The binder covers a mostly helical surface of a glutaredoxin domain-containing protein from Cuscuta epithymum, where exposed leucine and isoleucine side chains lie beside polar and acidic ones. It is a 90-residue minibinder that meets this surface mainly through its fourth helix. All structures and binding effects described here are computed, and none is measured.

Target: MAEMVNDLANEHPVVLFRKDEECCQCESIISLVQGNYGASLQIYNLDEQEEGDAMKEHLQSLGQLPAVYMGGNHLGSTEELLSMSITGTLKPTLLQVGAIFL

Starting binder: SARAIAQLREIHEDVVAFAKAGGGRLTKDERRNLLRRIRRVAEDAGVYERFRGDFDKIMRMIEAGDPKKIRDIQALLLSLMAQENLYLQQ

Structure prediction before any mutation:
């Protein structure tokens, strides 16, 4: 199951895995990444995915949902991403993984 | 303003600490303390006007005291800090 999550996460520079569209924390992630930085963001609703329950279990073993991947690596959840913006490391990382361009 | 970010950071740190001490719950006194401090940040007219919806939402969540919303409260505080930080960089 880890391979399936990693395969999806590696297909896009920034990937968000969430249970479904009813996600208050995801609104903050989307607004920041897409709205403020104009970055490409791929969103997977695990309730709509084949094998979604197994992927959810795997992701929850790594951390909390919603789960964010950057450059194919598990970053964490909402707290980790928002903290990167506050500390000024988010934009350089988005550039590095190809989610935005100069 | 940078002061608003610093105040929000302190509030966020306290929410984390209060929730950890209370097993994911905020006491009535803790909620009252947090609401007072958030209202002071909101008195910065530029910050409140920019993020009115988020301020109103977080105050309602803290006032209601639903432990299922504790992570949402933490995320909204961080979001306000992040968005104000970006605004200051413009």
């Amino acid at each position: 199951m880890a391979e399936m999550v990693n395969d999806l996460a590696n297909e896009h520079p920034v990937v968000l895995f969430r249970k479904d569209e009813e996600c208050c924390q995801c609104e903050s992630i989307i607004s920041l990444v897409q709205g403020n930085y104009g970055a490409s963001l791929q969103i997977y609703n695990l309730d709509e995915q084949e094998e979604g329950d197994a992927m959810k279990e795997h992701l929850q073993s790594l951390g909390q949902l919603p789960a964010v991947y950057m450059g194919g690596n598990h970053l964490g959840s909402t707290e980790e991403l928002l903290s990167m913006s506050i500390t000024g490391t988010l934009k350089p990382t988005l550039l590095q993984v190809g989610a935005i361009f100069l | 303003s940078a002061r608003a970010i610093a105040q929000l950071r302190e509030i966020h740190e306290d929410v984390v600490a209060f929730a950890k001490a209370g097993g994911g719950r905020l006491t009535k006194d803790e909620r009252r303390n947090l609401l007072r401090r958030i209202r002071r940040v909101a008195e910065d007219a530029g910050v409140y006007e920019r993020f009115r919806g988020d301020f109103d939402k977080i105050m309602r969540m803290i006032e209601a005291g639903d432990p299922k919303k504790i992570r949402d409260i933490q995320a909204l505080l961080l979001s306000l800090m992040a968005q104000e930080n970006l605004y200051l960089q413009q």

Each round alters the running best, initially the starting binder, and is compared with it. Substitutions are always in the binder.

## Round 1: position 71

Arg71 to Met replaces a helix 4 residue that hydrogen-bonds to the target's Gln25, Gln64, Ser77 and Leu65 backbone and forms a salt bridge with its Glu79. Predicted affinity is much lower. Methionine only grazes the two glutamines, and this polar patch probably needs a partner able to hydrogen-bond.

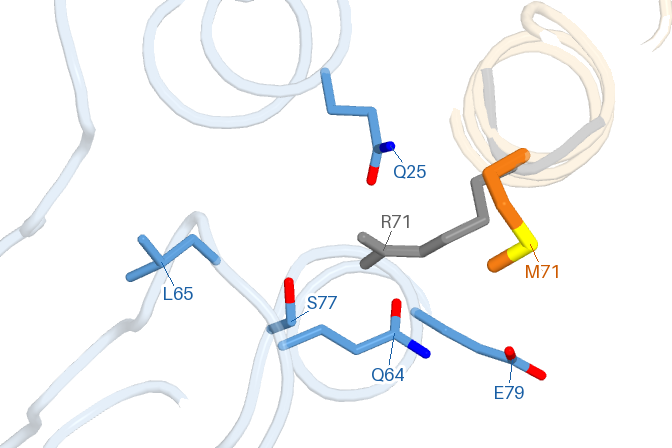
Arg71 to Met near target Gln25, Gln64 and Glu79, with the old side chain gray, the new one orange and target residues blue. Only one of the repeated predictions is pictured each time, with dashes for its possible hydrogen bonds; the discussion ignores those that don't recur across predictions.

## Round 2: positions 72 and 78

Asp72 to His comes with Leu78 to Trp, both in helix 4. The aspartate touches target Cys24 and hydrogen-bonds to Gln25, while the leucine rests against target Glu79, Leu82 and Ile86. The result is a large predicted loss. His72 lacks the hydrogen bond, and Trp78 reaches toward target Ser28, Ile29 and Leu32 as the binder shifts. Binder Arg71 loses target Gln64, so the new contacts may come at the expense of the original fit.

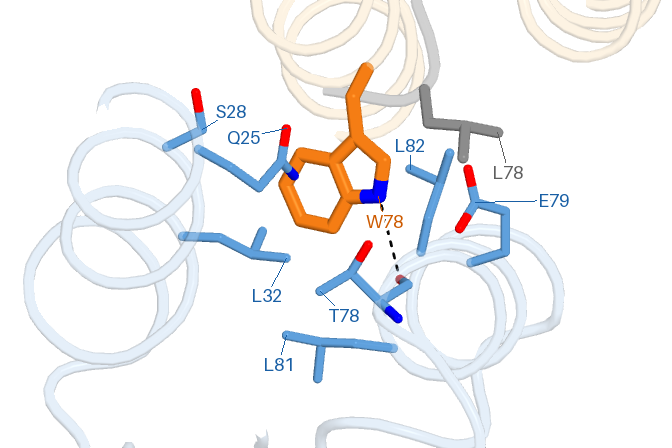
Leu78 to Trp among target Gln25, Ser28, Leu32 and Leu82.

## Round 3: positions 57 and 82

Lys57 to Thr removes a helix 3 salt bridge to target Glu27, and Ala82 to Val enlarges a helix 4 residue that skims target Leu32, Leu82, Ser85 and Ile86. Predicted affinity falls sharply. Valine now presses against all four, but Thr57 has no lasting contact, and binder Asp72 loses its hydrogen bond to target Gln25. Either substitution could be responsible.

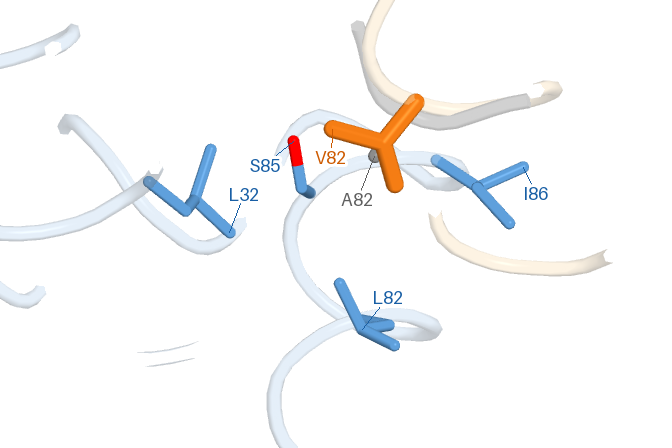
Ala82 to Val beside target Leu32, Leu82, Ser85 and Ile86.

## Round 4: position 79

Ser79 to Asp changes a helix 4 residue lying against target Leu82. Predicted affinity is lower, although Asp79 hydrogen-bonds to target Ser28 and binder Gln83 to target Asn36. Holding a carboxylate beside a leucine may cost more than these bonds return.

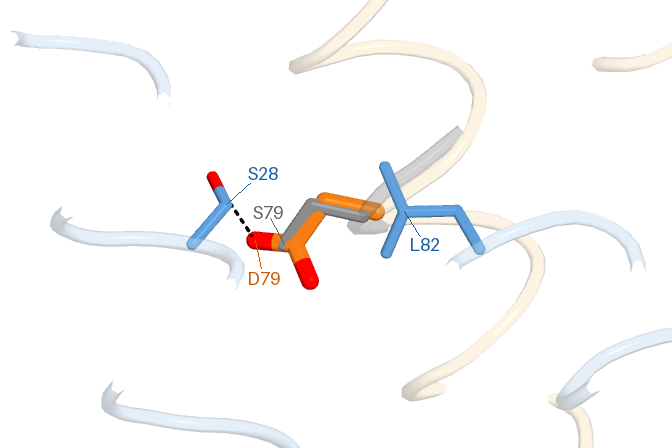
Ser79 to Asp with target Ser28 and Leu82.

## Round 5: positions 57 and 75

Lys57 to Glu reverses the charge paired with target Glu27, while Ala75 to Leu enlarges a helix 4 residue sitting against target Gln25. A large predicted loss follows, and the binder cannot be placed reliably. Charge repulsion and crowding are both plausible causes.

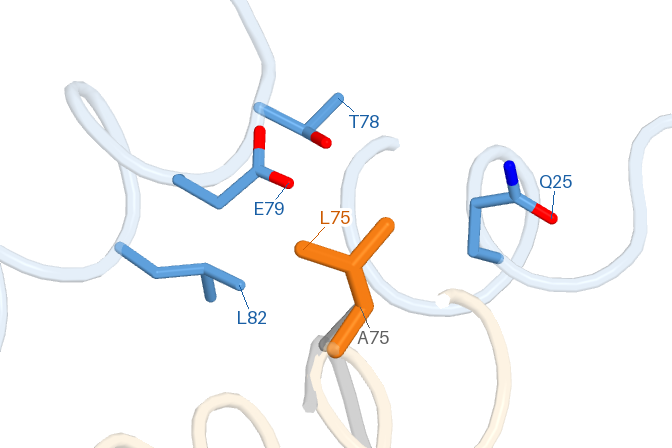
Ala75 to Leu near target Gln25, Thr78, Glu79 and Leu82.

## Round 6: positions 71 and 82

Arg71 to Asn shortens the residue linking target Gln25, Gln64 and Glu79, and Ala82 to Thr alters the light contact near target Leu32 and Leu82. Predicted affinity is far lower, with no dependable model of the complex. Asparagine may be too short for the polar patch, or branched threonine may fit poorly.

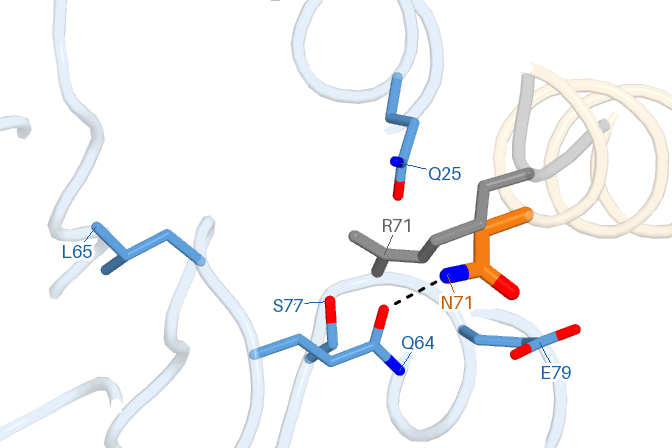
Arg71 to Asn near target Gln25, Gln64, Ser77 and Glu79.

## Round 7: position 85

Asn85 to Ser trims a helix 4 residue that brushes the target's Ser85 and Ile86. This brings a predicted gain and becomes the running best. The serine touches the same residues just as lightly, so the contacts do not explain the improvement.

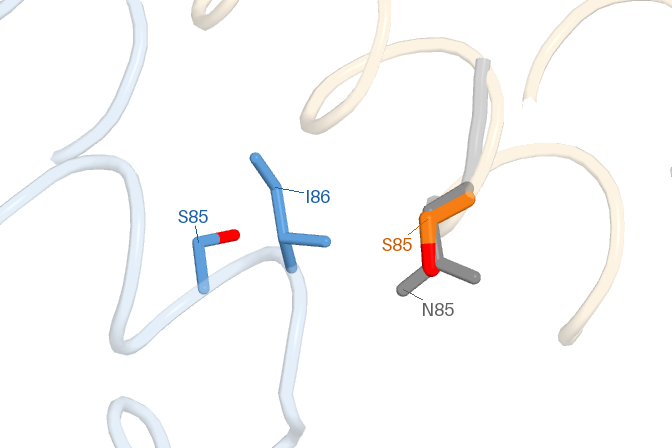
Asn85 to Ser opposite target Ser85 and Ile86.

## Round 8: positions 71 and 84

Arg71 to His alters the hub of hydrogen bonds around target Gln64 and Glu79, and Glu84 to Ile changes a helix 4 residue with no lasting target contact. Predicted affinity is lower. His71 merely leans on target Gln64, and Ile84 finds no partner. The lost polar bonds are a likely cost, though the effect of Ile84 is unknown.

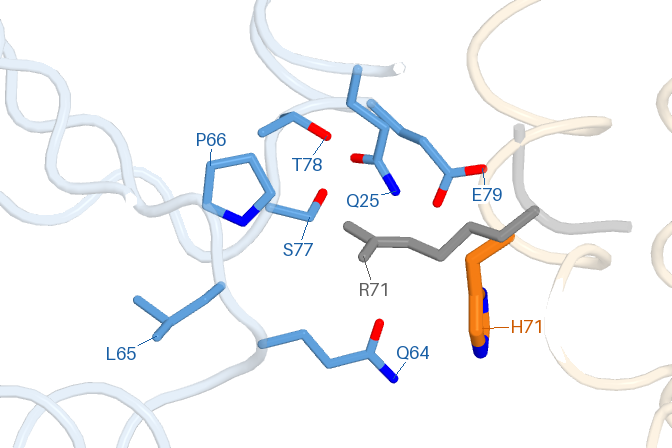
Arg71 to His among target Gln25, Gln64, Ser77 and Glu79.

## Round 9: position 78

Leu78 to Phe changes only the residue nestled against target Glu79, Leu82 and Ile86. The predicted loss is large, and the binder's placement becomes uncertain. Together with the tryptophan variant, this suggests that the site accommodates leucine better than a rigid aromatic ring.

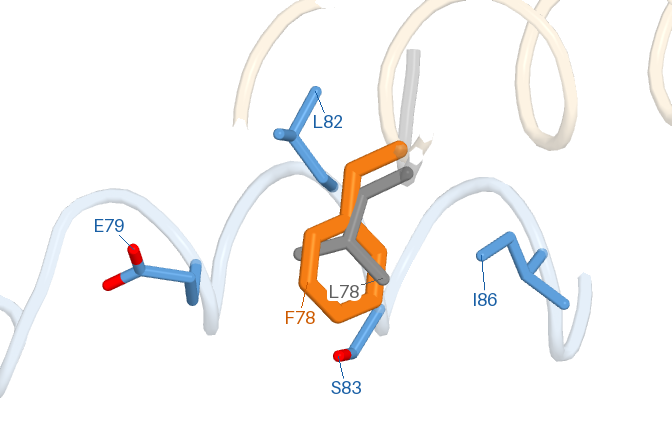
Leu78 to Phe beside target Glu79, Leu82 and Ile86.

## Round 10: positions 71 and 79

Arg71 to His, at the polar patch around target Gln64, is now paired with Ser79 to Tyr, where serine touches target Leu82. Predicted affinity is higher, and both substitutions join the running best. His71 hydrogen-bonds to target Gln64. Tyr79 spreads across target Ser28, Leu32 and Leu82 and hydrogen-bonds to Ser31, while binder Gln83 bonds to target Asn36. A ring with a polar tip seems suited to this mixed surface. Since His71 also appears in round 8's predicted loss, tyrosine is the likelier contributor, though it is never tried alone.

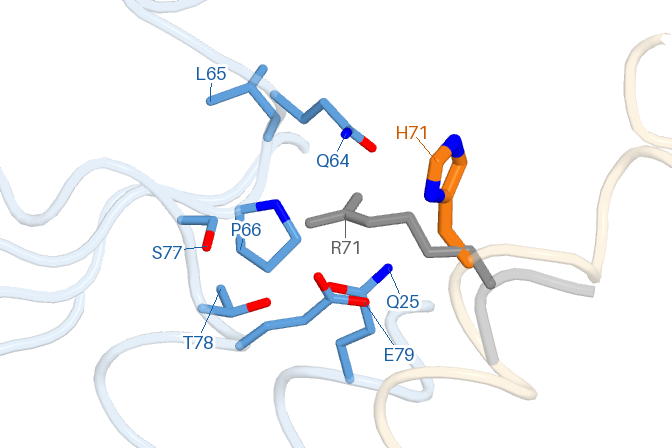
Arg71 to His near target Gln25, Gln64 and Glu79.

## Round 11: positions 54 and 85

Asp54 to Leu changes a helix 3 residue without a stable target contact, and Ser85 to Ile changes one that brushes target Ser85 and Ile86. The pair yields a predicted gain and is carried forward. Ile85 settles against target Ile86 and Leu54 grazes target Ser28, while binder Lys57 loses its salt bridge. Added hydrophobic contact may explain the gain, but the two contributions cannot be separated.

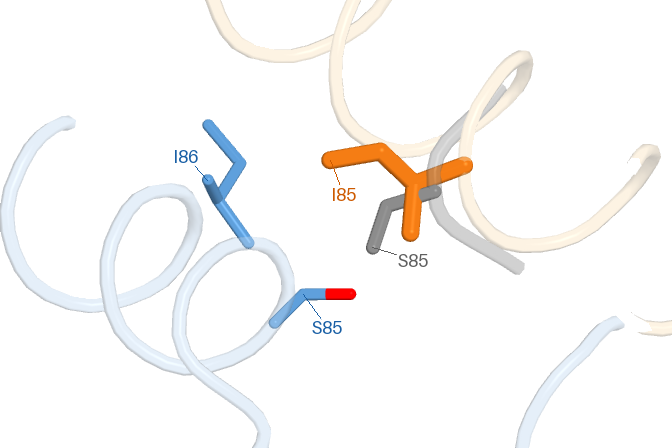
Ser85 to Ile opposite target Ser85 and Ile86.

## Round 12: positions 15 and 57

Val15 to Phe alters a helix 1 residue with no steady hold on the target, and Lys57 to Arg replaces one now just skimming target Cys24. Predicted affinity drops. Arg57 restores the salt bridge to target Glu27, but binder Met61 loses target Cys24 and binder Leu86 loses target Tyr37. Phe15 makes no lasting target contact and might disturb the binder's own fold.

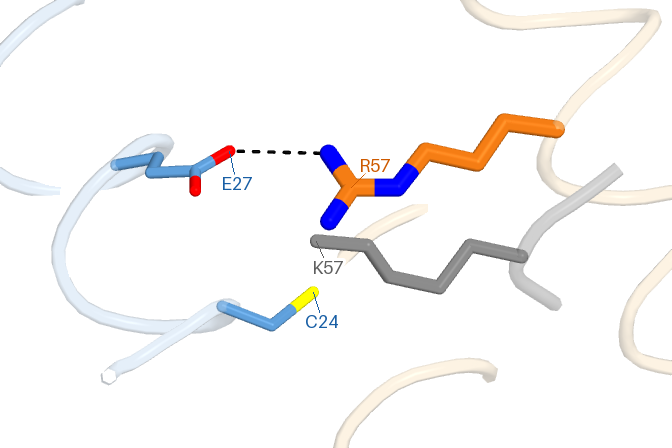
Lys57 to Arg with target Cys24 and Glu27.

## Round 13: positions 74 and 75

Gln74 to Lys and Ala75 to Lys change helix 4 neighbours, the first lightly touching target Glu79 and the second resting on target Gln25. They produce a large predicted loss. Lys74 forms a salt bridge with target Glu79 and Lys75 hydrogen-bonds to target Gln25, yet the binder loses contacts with target Cys24 and Gln64. The long side chains may wedge this end of the interface open.

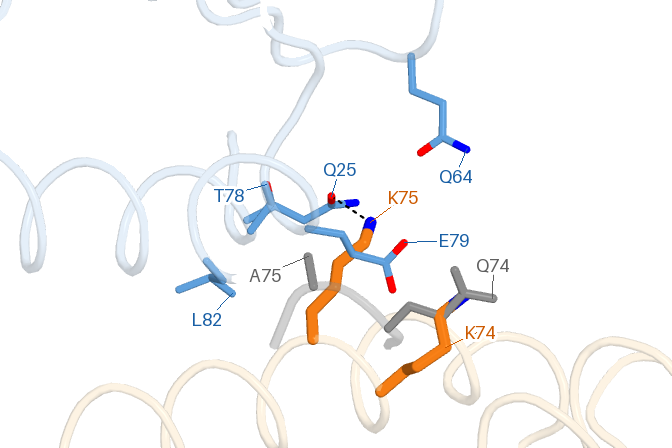
Gln74 to Lys and Ala75 to Lys near target Gln25, Gln64 and Glu79.

## Round 14: positions 71 and 85

His71 to Tyr replaces a residue that now touches target Gln64 and hydrogen-bonds to Glu79, while Ile85 to Trp enlarges the partner of target Ile86. Predicted affinity is much lower. Trp85 contacts target Ile86 and Gly88, but Tyr71 only grazes target Gln25. Losing the hold on the polar patch may outweigh anything tryptophan adds.

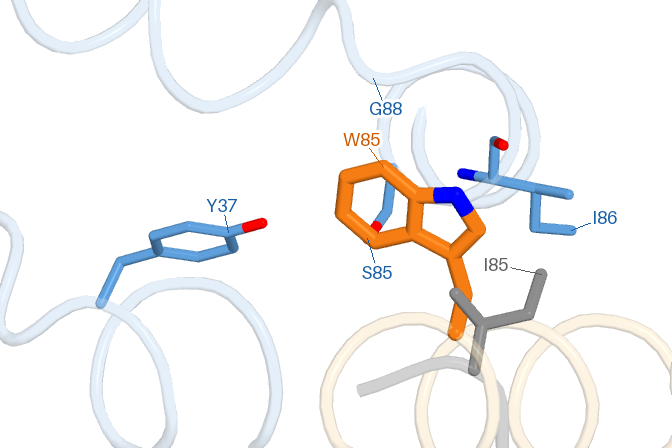
Ile85 to Trp near target Tyr37, Ile86 and Gly88.

## Round 15: positions 63 and 79

Glu63 to Lys changes a helix 3 residue without lasting target contact, and Tyr79 to Lys removes the ring covering target Ser28, Leu32 and Leu82. Predicted affinity declines steeply. Lys79 keeps the hydrogen bond to target Ser31 but misses Leu32, and contacts with target Cys24 and Gln64 also go. The ring probably matters, although the charge reversal at 63 could contribute.

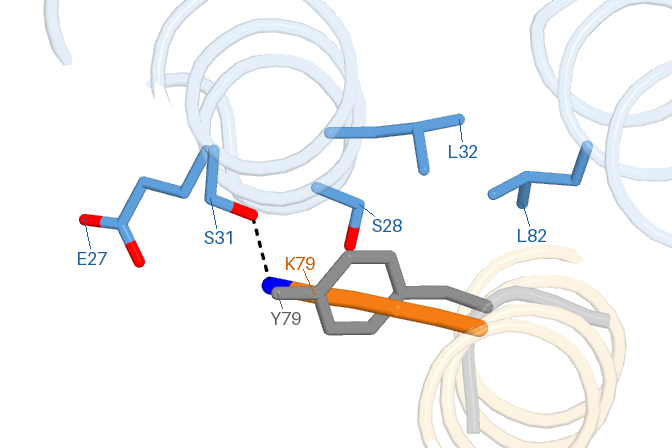
Tyr79 to Lys among target Ser28, Ser31, Leu32 and Leu82.

## Round 16: position 36

Arg36 to Gln changes a helix 2 residue with no stable target contact. Predicted affinity is essentially unchanged, and the running best stands. Glutamine likewise stays clear of the target, which probably explains the indifference.

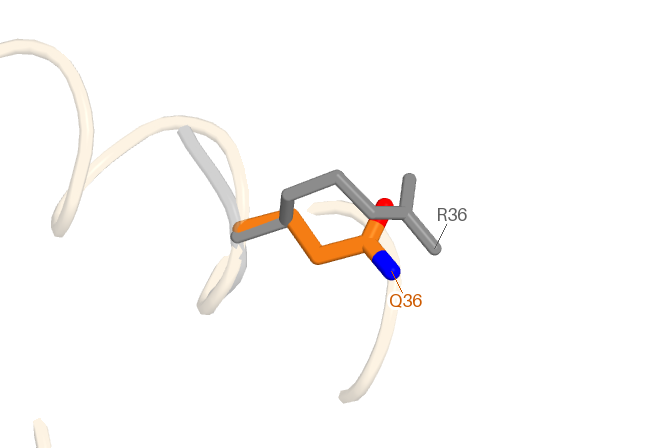
Arg36 to Gln, with no target residue close enough to be drawn.

## What this target wants

The best design comes from round 11 and carries Leu54, His71, Tyr79 and Ile85. Its interface is confidently modelled, and its predicted affinity is far higher than the starting binder's.

Final binder: SARAIAQLREIHEDVVAFAKAGGGRLTKDERRNLLRRIRRVAEDAGVYERFRGLFDKIMRMIEAGDPKKIHDIQALLLYLMAQEILYLQQ

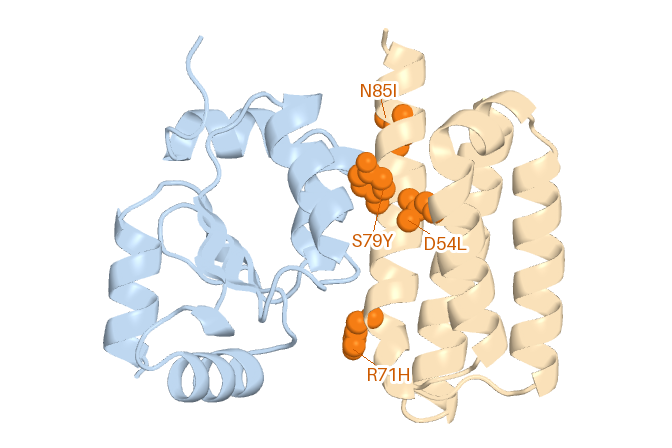
The final complex, with the target pale blue, the binder pale orange and side chains that differ from the start as orange spheres.

The predictions favor a binder helix 4 that matches both halves of the site. On the hydrophobic half, they favor leucine at 78 against target Leu82 and Ile86, and tyrosine at 79 to cover target Leu32 while bonding to Ser31. The binder's nonpolar Met81 and Ile85 flank target Ile86, and its Gln83 and Leu86 meet target Asn36. On the polar half, the favored designs have a hydrogen-bonding arginine or histidine at 71 facing target Gln64 and Glu79. They keep Asp72 and a small Ala75 against target Gln25, with binder Met61 on target Cys24.

The predictions disfavor methionine at 71, aromatic rings at 78 and aspartate at 79. Larger residues at 75 or 82, tyrosine at 71 and lysine at 79 also look unfavorable, though each is tried only alongside another substitution. A new salt bridge or hydrogen bond often accompanies a predicted loss here, so it is worth pursuing only when the surrounding contacts survive.